Nanobody substitutions against a DUF2007 domain-containing protein from Dehalococcoidia

Target sequence: MIEVYKAKGELEAQIIKGMLDSYNIPSVLRSNAASSVHSFVFDGMGEVRVMVPESFAEEATNIINAEYQSDSLKQQEEE

Starting nanobody, numbered sequentially rather than by an antibody scheme: EVQLVESGGGVVQPGGSLRLSCVASRIISSDSAMAWYRQTPGNQRDWLATINAGGRTHYADSVKGRFTVSRDNAKNTVYLQMNSLRPEDTALYYCRDRLHNYWGQGTLVTVSS

A model of the two together, with the target as the first chain:
């Protein structure tokens, strides 16, 4: 498993995971803090790592860059 | 058991075009993301293109703008249109059913003058 995205919080992480799930790419979410439940704020300031098998890394990164880091998803959050 | 059969491979000159087909044996593949890969001797399979059940597509940088993936769910078929072919596109081409993790046997594409 390797990291393809660092989400700023669980909501963003779930958006990325849902995007990858629509392509049937297996992914897991990991936080740096073992106590993420106890604080709701991770030590990485809510950082959640999106992890995929190495064989899916190129494709997952491509999808994220094309679909999430495009203006359409950012505009949804601002608008 | 899902079986995937690729076809449409052959020999073509540089700059030419080919359309590959991948026929699935079950309707359930229409609910799966489908992907195309290629492999040259001594190397791992390289991801080329993916189309999800909703029809959204993604391409590796090496083929973006030249290859187009599409699907016809009524025929349980996925296509790969390959344009502006180059000698480095010579490979064995595979399709993959993502939901069920099945692979086809591959179809050979040779691009040479």
């Amino acid at each position: 498993m390797i990291e393809v995205y660092k989400a700023k919080g669980e909501l963003e992480a779930q958006i990325i995971k849902g995007m990858l799930d629509s392509y049937n790419i297996p992914s897991v979410l990991r936080s740096n803090a073992a106590s993420s439940v106890h604080s709701f704020v991770f030590d990485g300031m809510g950082e959640v790592r999106v992890m995929v098998p190495e064989s899916f890394a190129e494709e997952a990164t491509n999808i994220i860059n094309a679909e999430y880091q495009s203006d359409s998803l950012k505009q949804q959050e601002e608008e | 058991e899902v079986q995937l059969v690729e076809s449409g491979g052959g020999v073509v000159q540089p700059g030419g075009s080919l359309r590959l087909s991948c026929v699935a044996s079950r309707i359930i593949s229409s609910d799966s993301a489908m992907a195309w890969y290629r492999q040259t001797p001594g190397n791992q399979r390289d991801w080329l293109a993916t189309i999800n059940a909703g029809g959204r597509t993604h391409y590796a940088d090496s083929v973006k703008g030249r290859f187009t993936v599409s699907r016809d769910n009524a025929k349980n078929t996925v296509y790969l249109q390959m344009n502006s072919l180059r000698p480095e596109d010579t490979a064995l081409y595979y399709c993959r059913d993502r939901l069920h993790n099945y692979w086809g046997q591959g179809t050979l594409v040779t691009v040479s003058s």

All structures and binding outcomes here are computed predictions, not measurements.

1. Problem: Is the T50G/N52F/L99F design predicted to bind less or more avidly than the parent sequence? Solution: Less avidly. In CDR2, Thr50 hydrogen-bonds to target Glu59 and Asn52 rests against target Tyr23, while CDR3 Leu99 meets target Asn24. Gly50 and Phe99 keep no lasting contact, and the binder docks differently, with Phe52 against target Ile15, Met19, Glu67 and Tyr68. This new greasy contact apparently cannot replace the original fit.

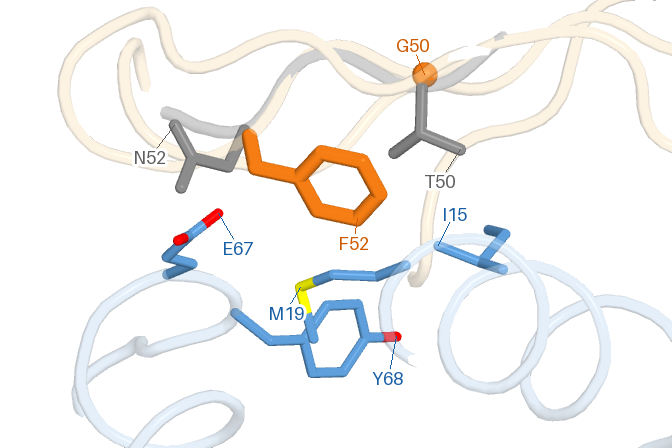
N52F and T50G by target Ile15, Met19, Glu67 and Tyr68, with the old binder overlaid on the new pose (old side chains gray, new orange, target blue). These views use one predicted model apiece and draw its polar contacts as dashes; some don't hold up in repeat predictions, and the text doesn't count them.

2. Problem: What happens to predicted binding with S32K? Solution: It goes down. CDR1 Ser32 only grazes target Asn24, as does Lys32. The added length and charge earn nothing new, but the contacts do not explain the loss.

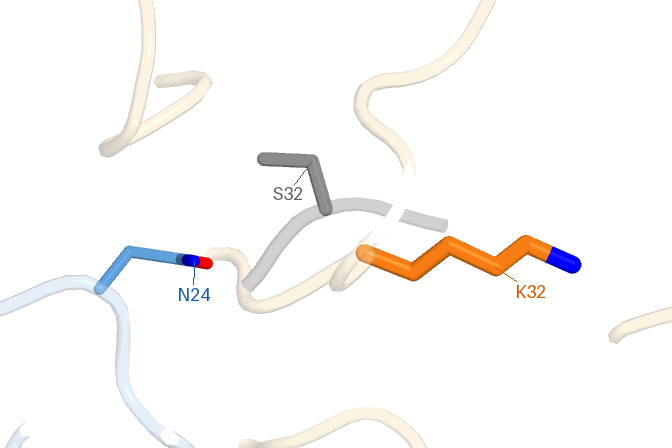
S32K beside target Asn24.

3. Problem: Would T50Y be a predicted gain or loss for binding? Solution: A large loss. The model finds no reliable docking arrangement. The binder's compact Thr50 offers a hydroxyl to target Glu59; tyrosine carries its hydroxyl much farther out, on a ring that probably does not fit.

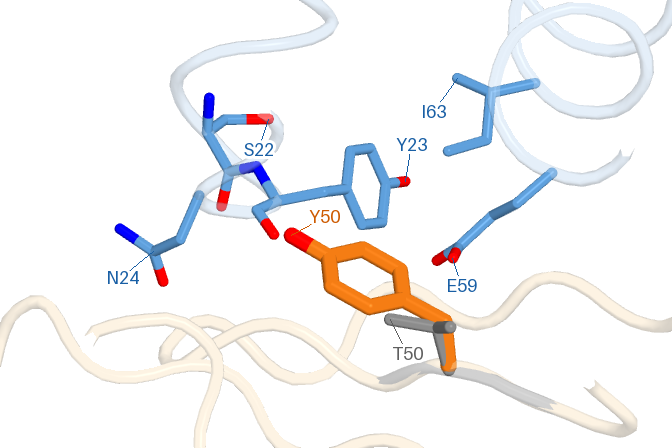
T50Y overlaid on the parent pose, near target Tyr23, Glu59 and Ile63.

4. Problem: True or false: R96A is predicted to cost the binder some binding. Solution: False; binding stays about the same. CDR3 Arg96 only brushes target Phe56, and Ala96 has no persistent contact, so the long side chain seems to contribute little in this design. The parent sequence stays unchanged.

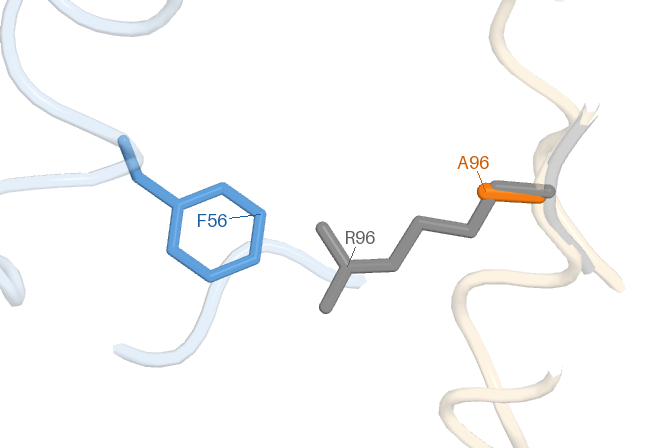
R96A beside target Phe56.

5. Problem: Should A33R/R96T/R98I bind less or more avidly than the parent sequence? Solution: Much less avidly, by prediction. CDR1 Ala33 sits against target Tyr23 and makes a backbone hydrogen bond to target Asn24. CDR3 Arg98 hydrogen-bonds to the target's Tyr23 backbone, lies against its Asn24 and Phe56, and forms a salt bridge with its Glu59. The variant cannot be placed with confidence. Crowding at 33 and loss of polar bonding at 98 are plausible causes, though neither is separated from the change at 96.

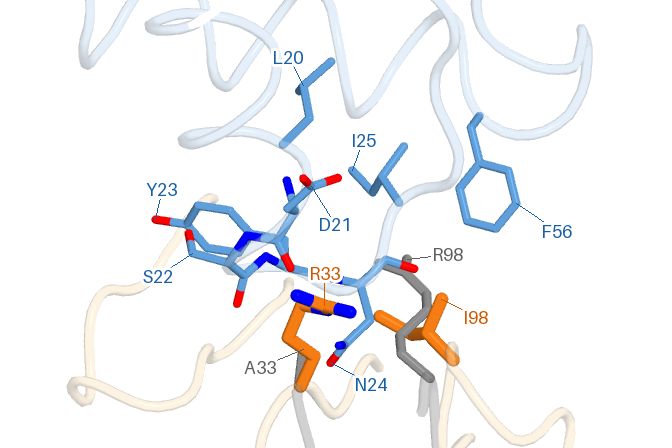
R98I and A33R overlaid on the parent pose, near target Tyr23, Asn24 and Phe56.

6. Problem: How does modelled binding respond to A33R/R56K/R96K? Solution: It falls sharply, and no dependable complex emerges. Both lysines preserve positive charge, including at CDR2 position 56, where arginine forms a salt bridge with target Glu67. Replacing little Ala33 beside target Tyr23 is the most drastic change and a likely suspect, but it is not tested alone.

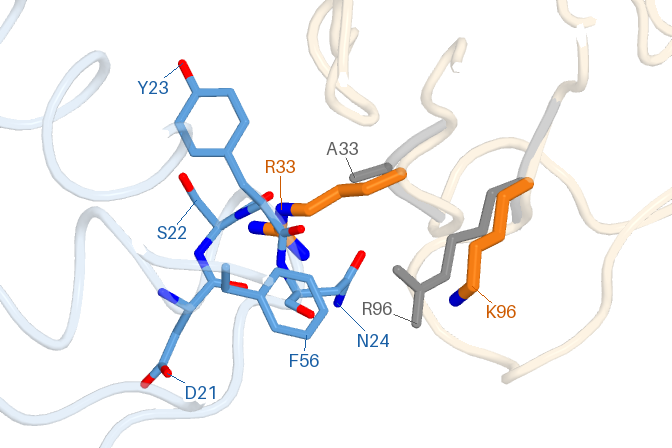
A33R and R96K overlaid on the parent pose, near target Tyr23, Asn24 and Phe56.

7. Problem: Would A33I/N52Y/R98K be a gain or a loss in computed binding? Solution: A large loss. The binder's position becomes uncertain. Its Ala33 and Asn52 both touch target Tyr23, so enlarging both may overfill that space. Lys98 keeps arginine's charge but may not reproduce its hydrogen bonding.

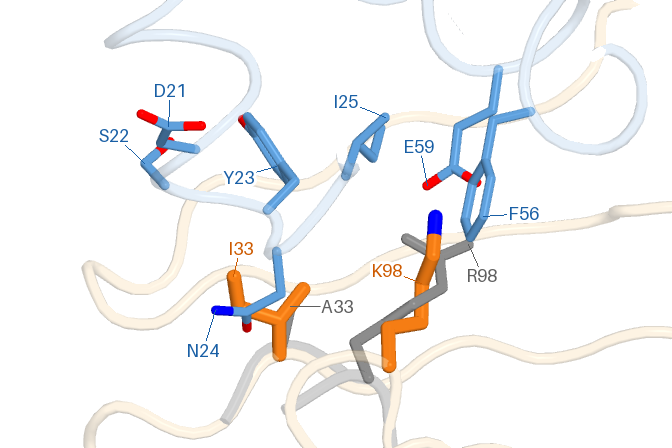
R98K and A33I overlaid on the parent pose, near target Tyr23, Asn24, Phe56 and Glu59.

8. Problem: True or false: A33M/Y59I/R96Y is expected to weaken binding. Solution: True, binding is lost to a clear degree. The binder adopts another orientation. Met33 meets target Tyr68 instead of Tyr23 and Asn24, and Tyr96 lies against target Ile15 rather than grazing Phe56. CDR2 Tyr59 has a backbone hydrogen bond to target Asn62, whereas Ile59 only skims target Ser22. The new hydrophobic contacts seem a poor trade for the original polar ones.

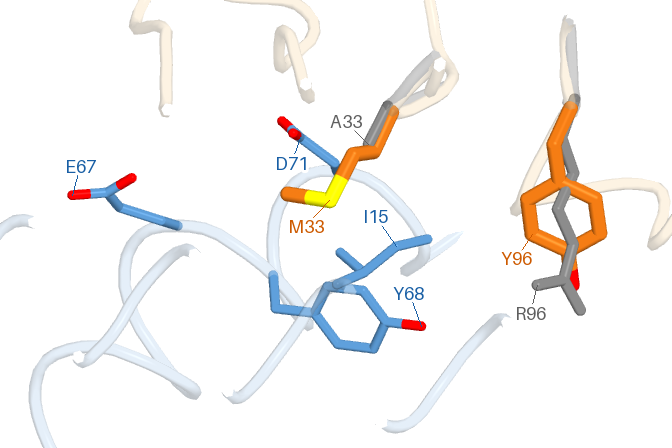
A33M and R96Y near target Ile15 and Tyr68, with the old binder overlaid on the new pose.

9. Problem: Is N52F/T57N/R98K predicted to bind less or more avidly than the parent sequence? Solution: Far less avidly, with no trustworthy binding geometry. CDR2 Thr57 has no steady contact to lose. Suspicion therefore falls on the binder's bulky Phe52, where asparagine meets target Tyr23, or its Lys98, where arginine links target Tyr23 and Glu59. This design cannot distinguish them.

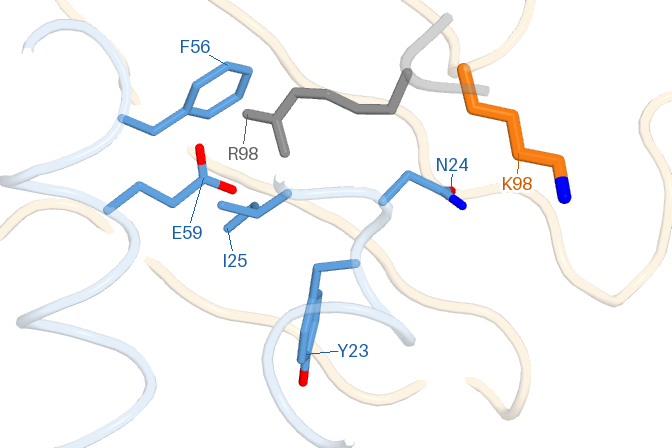
R98K overlaid on the parent pose, near target Tyr23, Asn24, Phe56 and Glu59.

10. Problem: What happens to predicted binding with T50K? Solution: It drops steeply. Lysine might seem a natural partner for target Glu59, to which the binder's Thr50 hydrogen-bonds, yet no convincing complex forms. As with tyrosine, the side chain is probably too long, and a complementary charge does not make up for that.

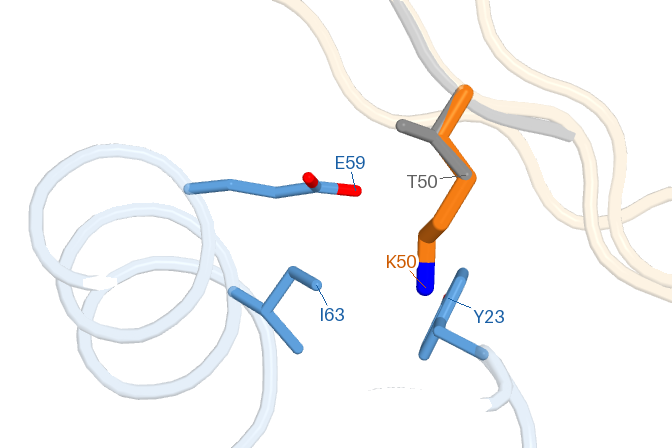
T50K overlaid on the parent pose, near target Tyr23, Glu59 and Ile63.

11. Problem: Would R98N be a predicted gain or loss for binding? Solution: A gain. The binder's Asn98 keeps the hydrogen bond to the target's Tyr23 backbone and the packing against its Asn24 and Phe56, while a hydrogen bond replaces the salt bridge to its Glu59. Framework Tyr37 now also bonds to target Glu59, and binder Ala33 packs against target Asn24. The shorter amide may allow a closer fit, outweighing the lost bond from binder His58 to target Asn62 and the approach of framework Asp46 to like-charged target Glu58. This design becomes the parent sequence.

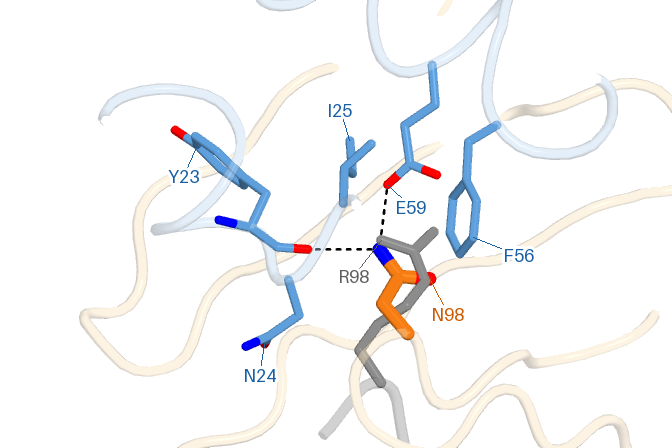
R98N among target Tyr23, Asn24, Ile25, Phe56 and Glu59.

12. Problem: True or false: N101F would cost the binder some of its predicted binding. Solution: True, binding declines. CDR3 Asn101 just reaches target Phe56, whereas Phe101 packs against target Pro26 and Phe56. However, binder Arg96 loses a hydrogen bond that it makes to target Ser55 in the current parent sequence. The ring may disturb more than it adds.

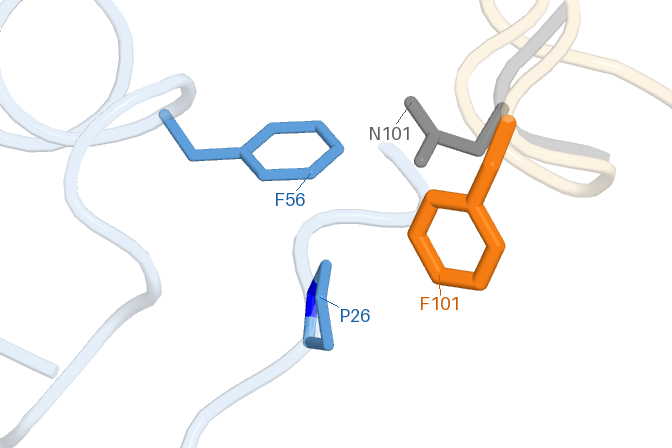
N101F beside target Pro26 and Phe56.

13. Problem: Should S29I/S30R/H58N bind less or more avidly than the parent sequence? Solution: More avidly, the model predicts. CDR1 positions 29 and 30 make no steady contact before or after. CDR2 His58 hydrogen-bonds to target Tyr23 and Glu67 and packs against both and Ile63; Asn58 keeps the Glu67 bond and the Ile63 packing. A compact amide may suit this spot, but the contacts do not explain the gain, and no substitution can be credited alone. All three carry forward.

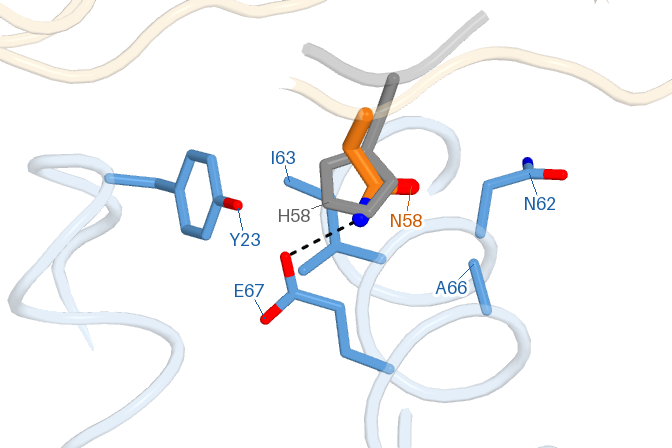
H58N near target Tyr23, Ile63 and Glu67.

14. Problem: How does modelled binding respond to A53S/H100Y/N101D? Solution: It goes up. Neither CDR2 position 53 nor CDR3 position 100 engages the target steadily with either residue, and Asp101 grazes target Phe56 just as Asn101 does. The contacts leave the improvement unexplained; an effect on loop shape is possible. These substitutions join the parent sequence.

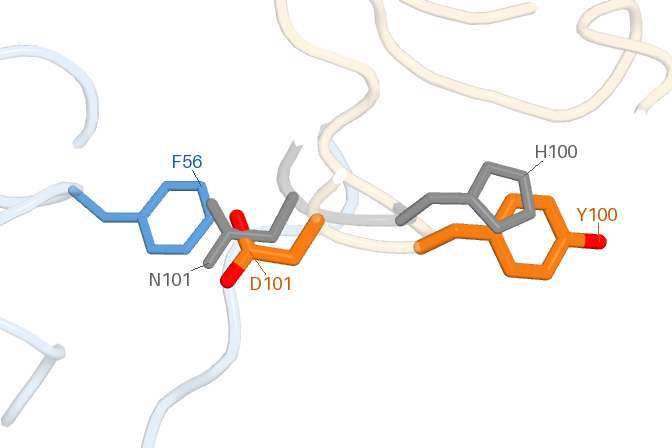
N101D and H100Y, shown with target Phe56.

15. Problem: Would A33D/T50H/R96L be a gain or a loss in computed binding? Solution: A large loss, leaving the docking unresolved. In the parent sequence, Ala33 packs against target Tyr23 and Asn24, Thr50 touches target Tyr23 and bonds to Glu59, and Arg96 bonds to target Ser55 and rests on Phe56. Asp33 brings charge to a close contact, His50 adds bulk, and the Leu96 side chain cannot hydrogen-bond. Any of these could contribute.

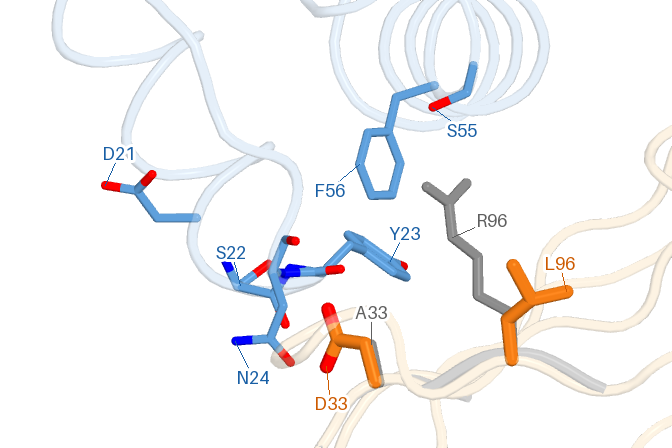
R96L and A33D overlaid on the parent pose, near target Tyr23, Asn24, Ser55 and Phe56.

16. Problem: True or false: S32K/Y59I/N98Y is expected to weaken binding. Solution: True, and severely. No credible bound arrangement is found. Binder Tyr59 now has no steady contact, and S32K, at the edge of target Asn24, is already unfavorable alone. Tyr98 may add to the damage by putting a large ring where asparagine links the target's Tyr23 backbone and Glu59.

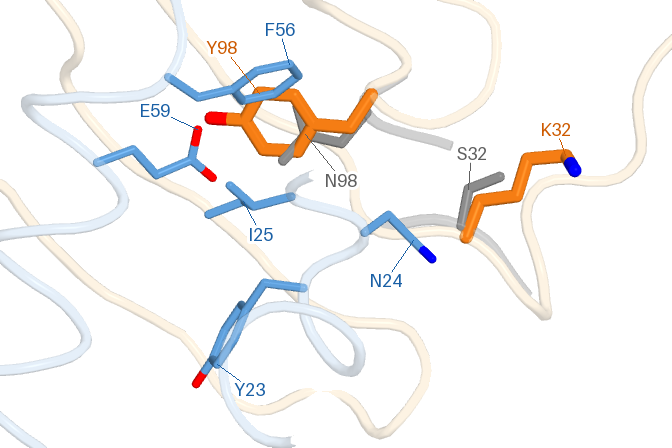
N98Y and S32K overlaid on the parent pose, near target Tyr23, Asn24, Phe56 and Glu59.

17. Problem: Is D31T/Y59T/L99Y predicted to bind less or more avidly than the parent sequence? Solution: Much less avidly. CDR1 Thr31 grazes target Asn24 as Asp31 does, Tyr99 takes over Leu99's packing on that residue, and binder position 59 still lacks a steady contact. Yet the binder shifts, and its Arg56 no longer packs against target Tyr23. The shift may matter, since the local contacts do not account for so large a loss.

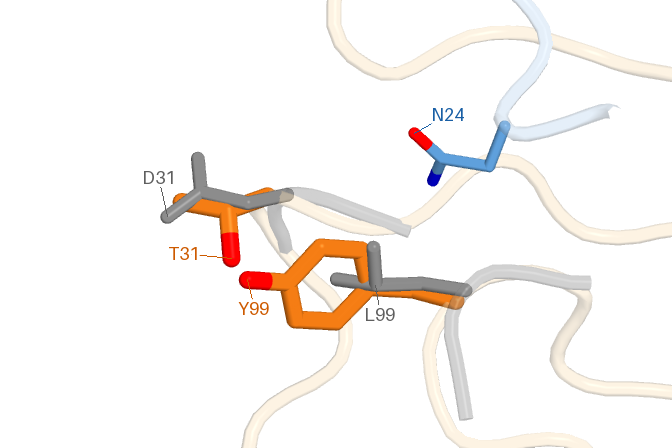
L99Y and D31T beside target Asn24.

18. Problem: What happens to predicted binding with A33V/L99M/D101E? Solution: It falls heavily, and the model cannot settle on a complex. The substitutions look conservative, but Ala33 fits against target Tyr23 and Asn24, Leu99 rests on target Asn24, and Asp101 brushes target Phe56. Even valine's branching may be too much at 33, although the other changes could share the blame.

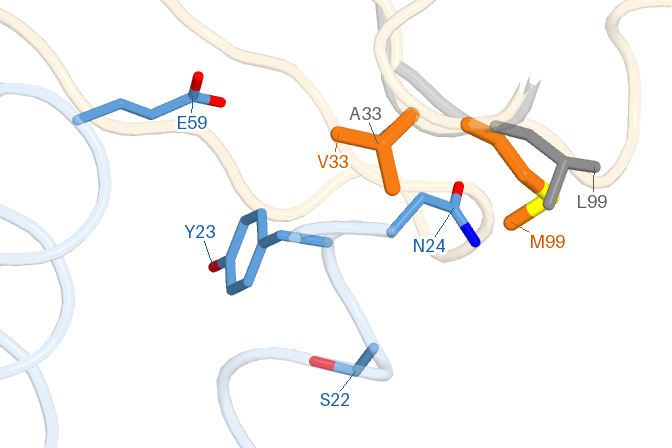
A33V and L99M overlaid on the parent pose, near target Ser22, Tyr23, Asn24 and Glu59.

The best design overall is design 14, which carries S29I, S30R, A53S, H58N, R98N, H100Y and N101D. It is predicted to bind far better than the starting nanobody, with a confidently modelled interface.

Final sequence: EVQLVESGGGVVQPGGSLRLSCVASRIIIRDSAMAWYRQTPGNQRDWLATINSGGRTNYADSVKGRFTVSRDNAKNTVYLQMNSLRPEDTALYYCRDNLYDYWGQGTLVTVSS

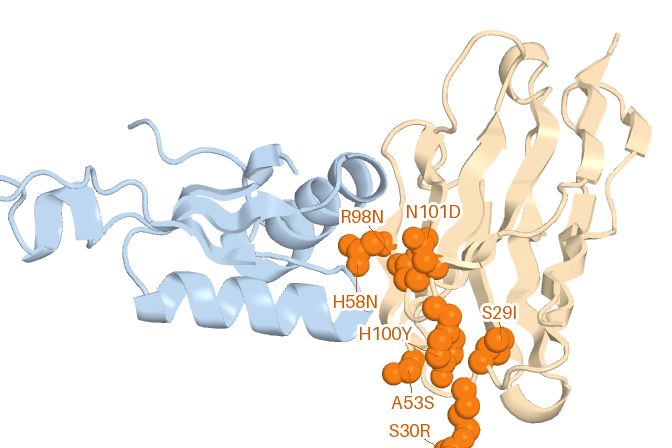
The whole final complex, with the target pale blue, the binder pale orange and side chains that differ from the start as orange spheres.

Against this target, the predictions favor compact, mostly polar side chains around its Tyr23, Asn24 and Glu59. The binder's Ala33, Thr50 and Asn52 pack against target Tyr23, and its Leu99 covers target Asn24. Target Glu59 takes hydrogen bonds from the binder's Tyr37, Thr50 and Asn98, the last also bonding to the target's Tyr23 backbone and doing better than arginine.

Around this center, the favored design uses framework Trp47 as a broad surface against target Glu58, Glu59 and Asn62. Its positively charged Arg56 pairs with target Glu67, and its Asn58 bonds to target Tyr23 and Glu67 while touching Ile63. Its Arg96, dispensable at the start, ends up bonding to target Ser55 and packing on Phe56.

The predictions argue against long or bulky residues at binder position 50, lysine at 32 and phenylalanine at 101. Larger residues at 33, aromatics at 52 or 99, and replacements of Tyr59 also accompany losses every time, though only in combination with other substitutions. Preserving the close hydrogen-bonded fit appears to matter more than adding charge or hydrophobic surface.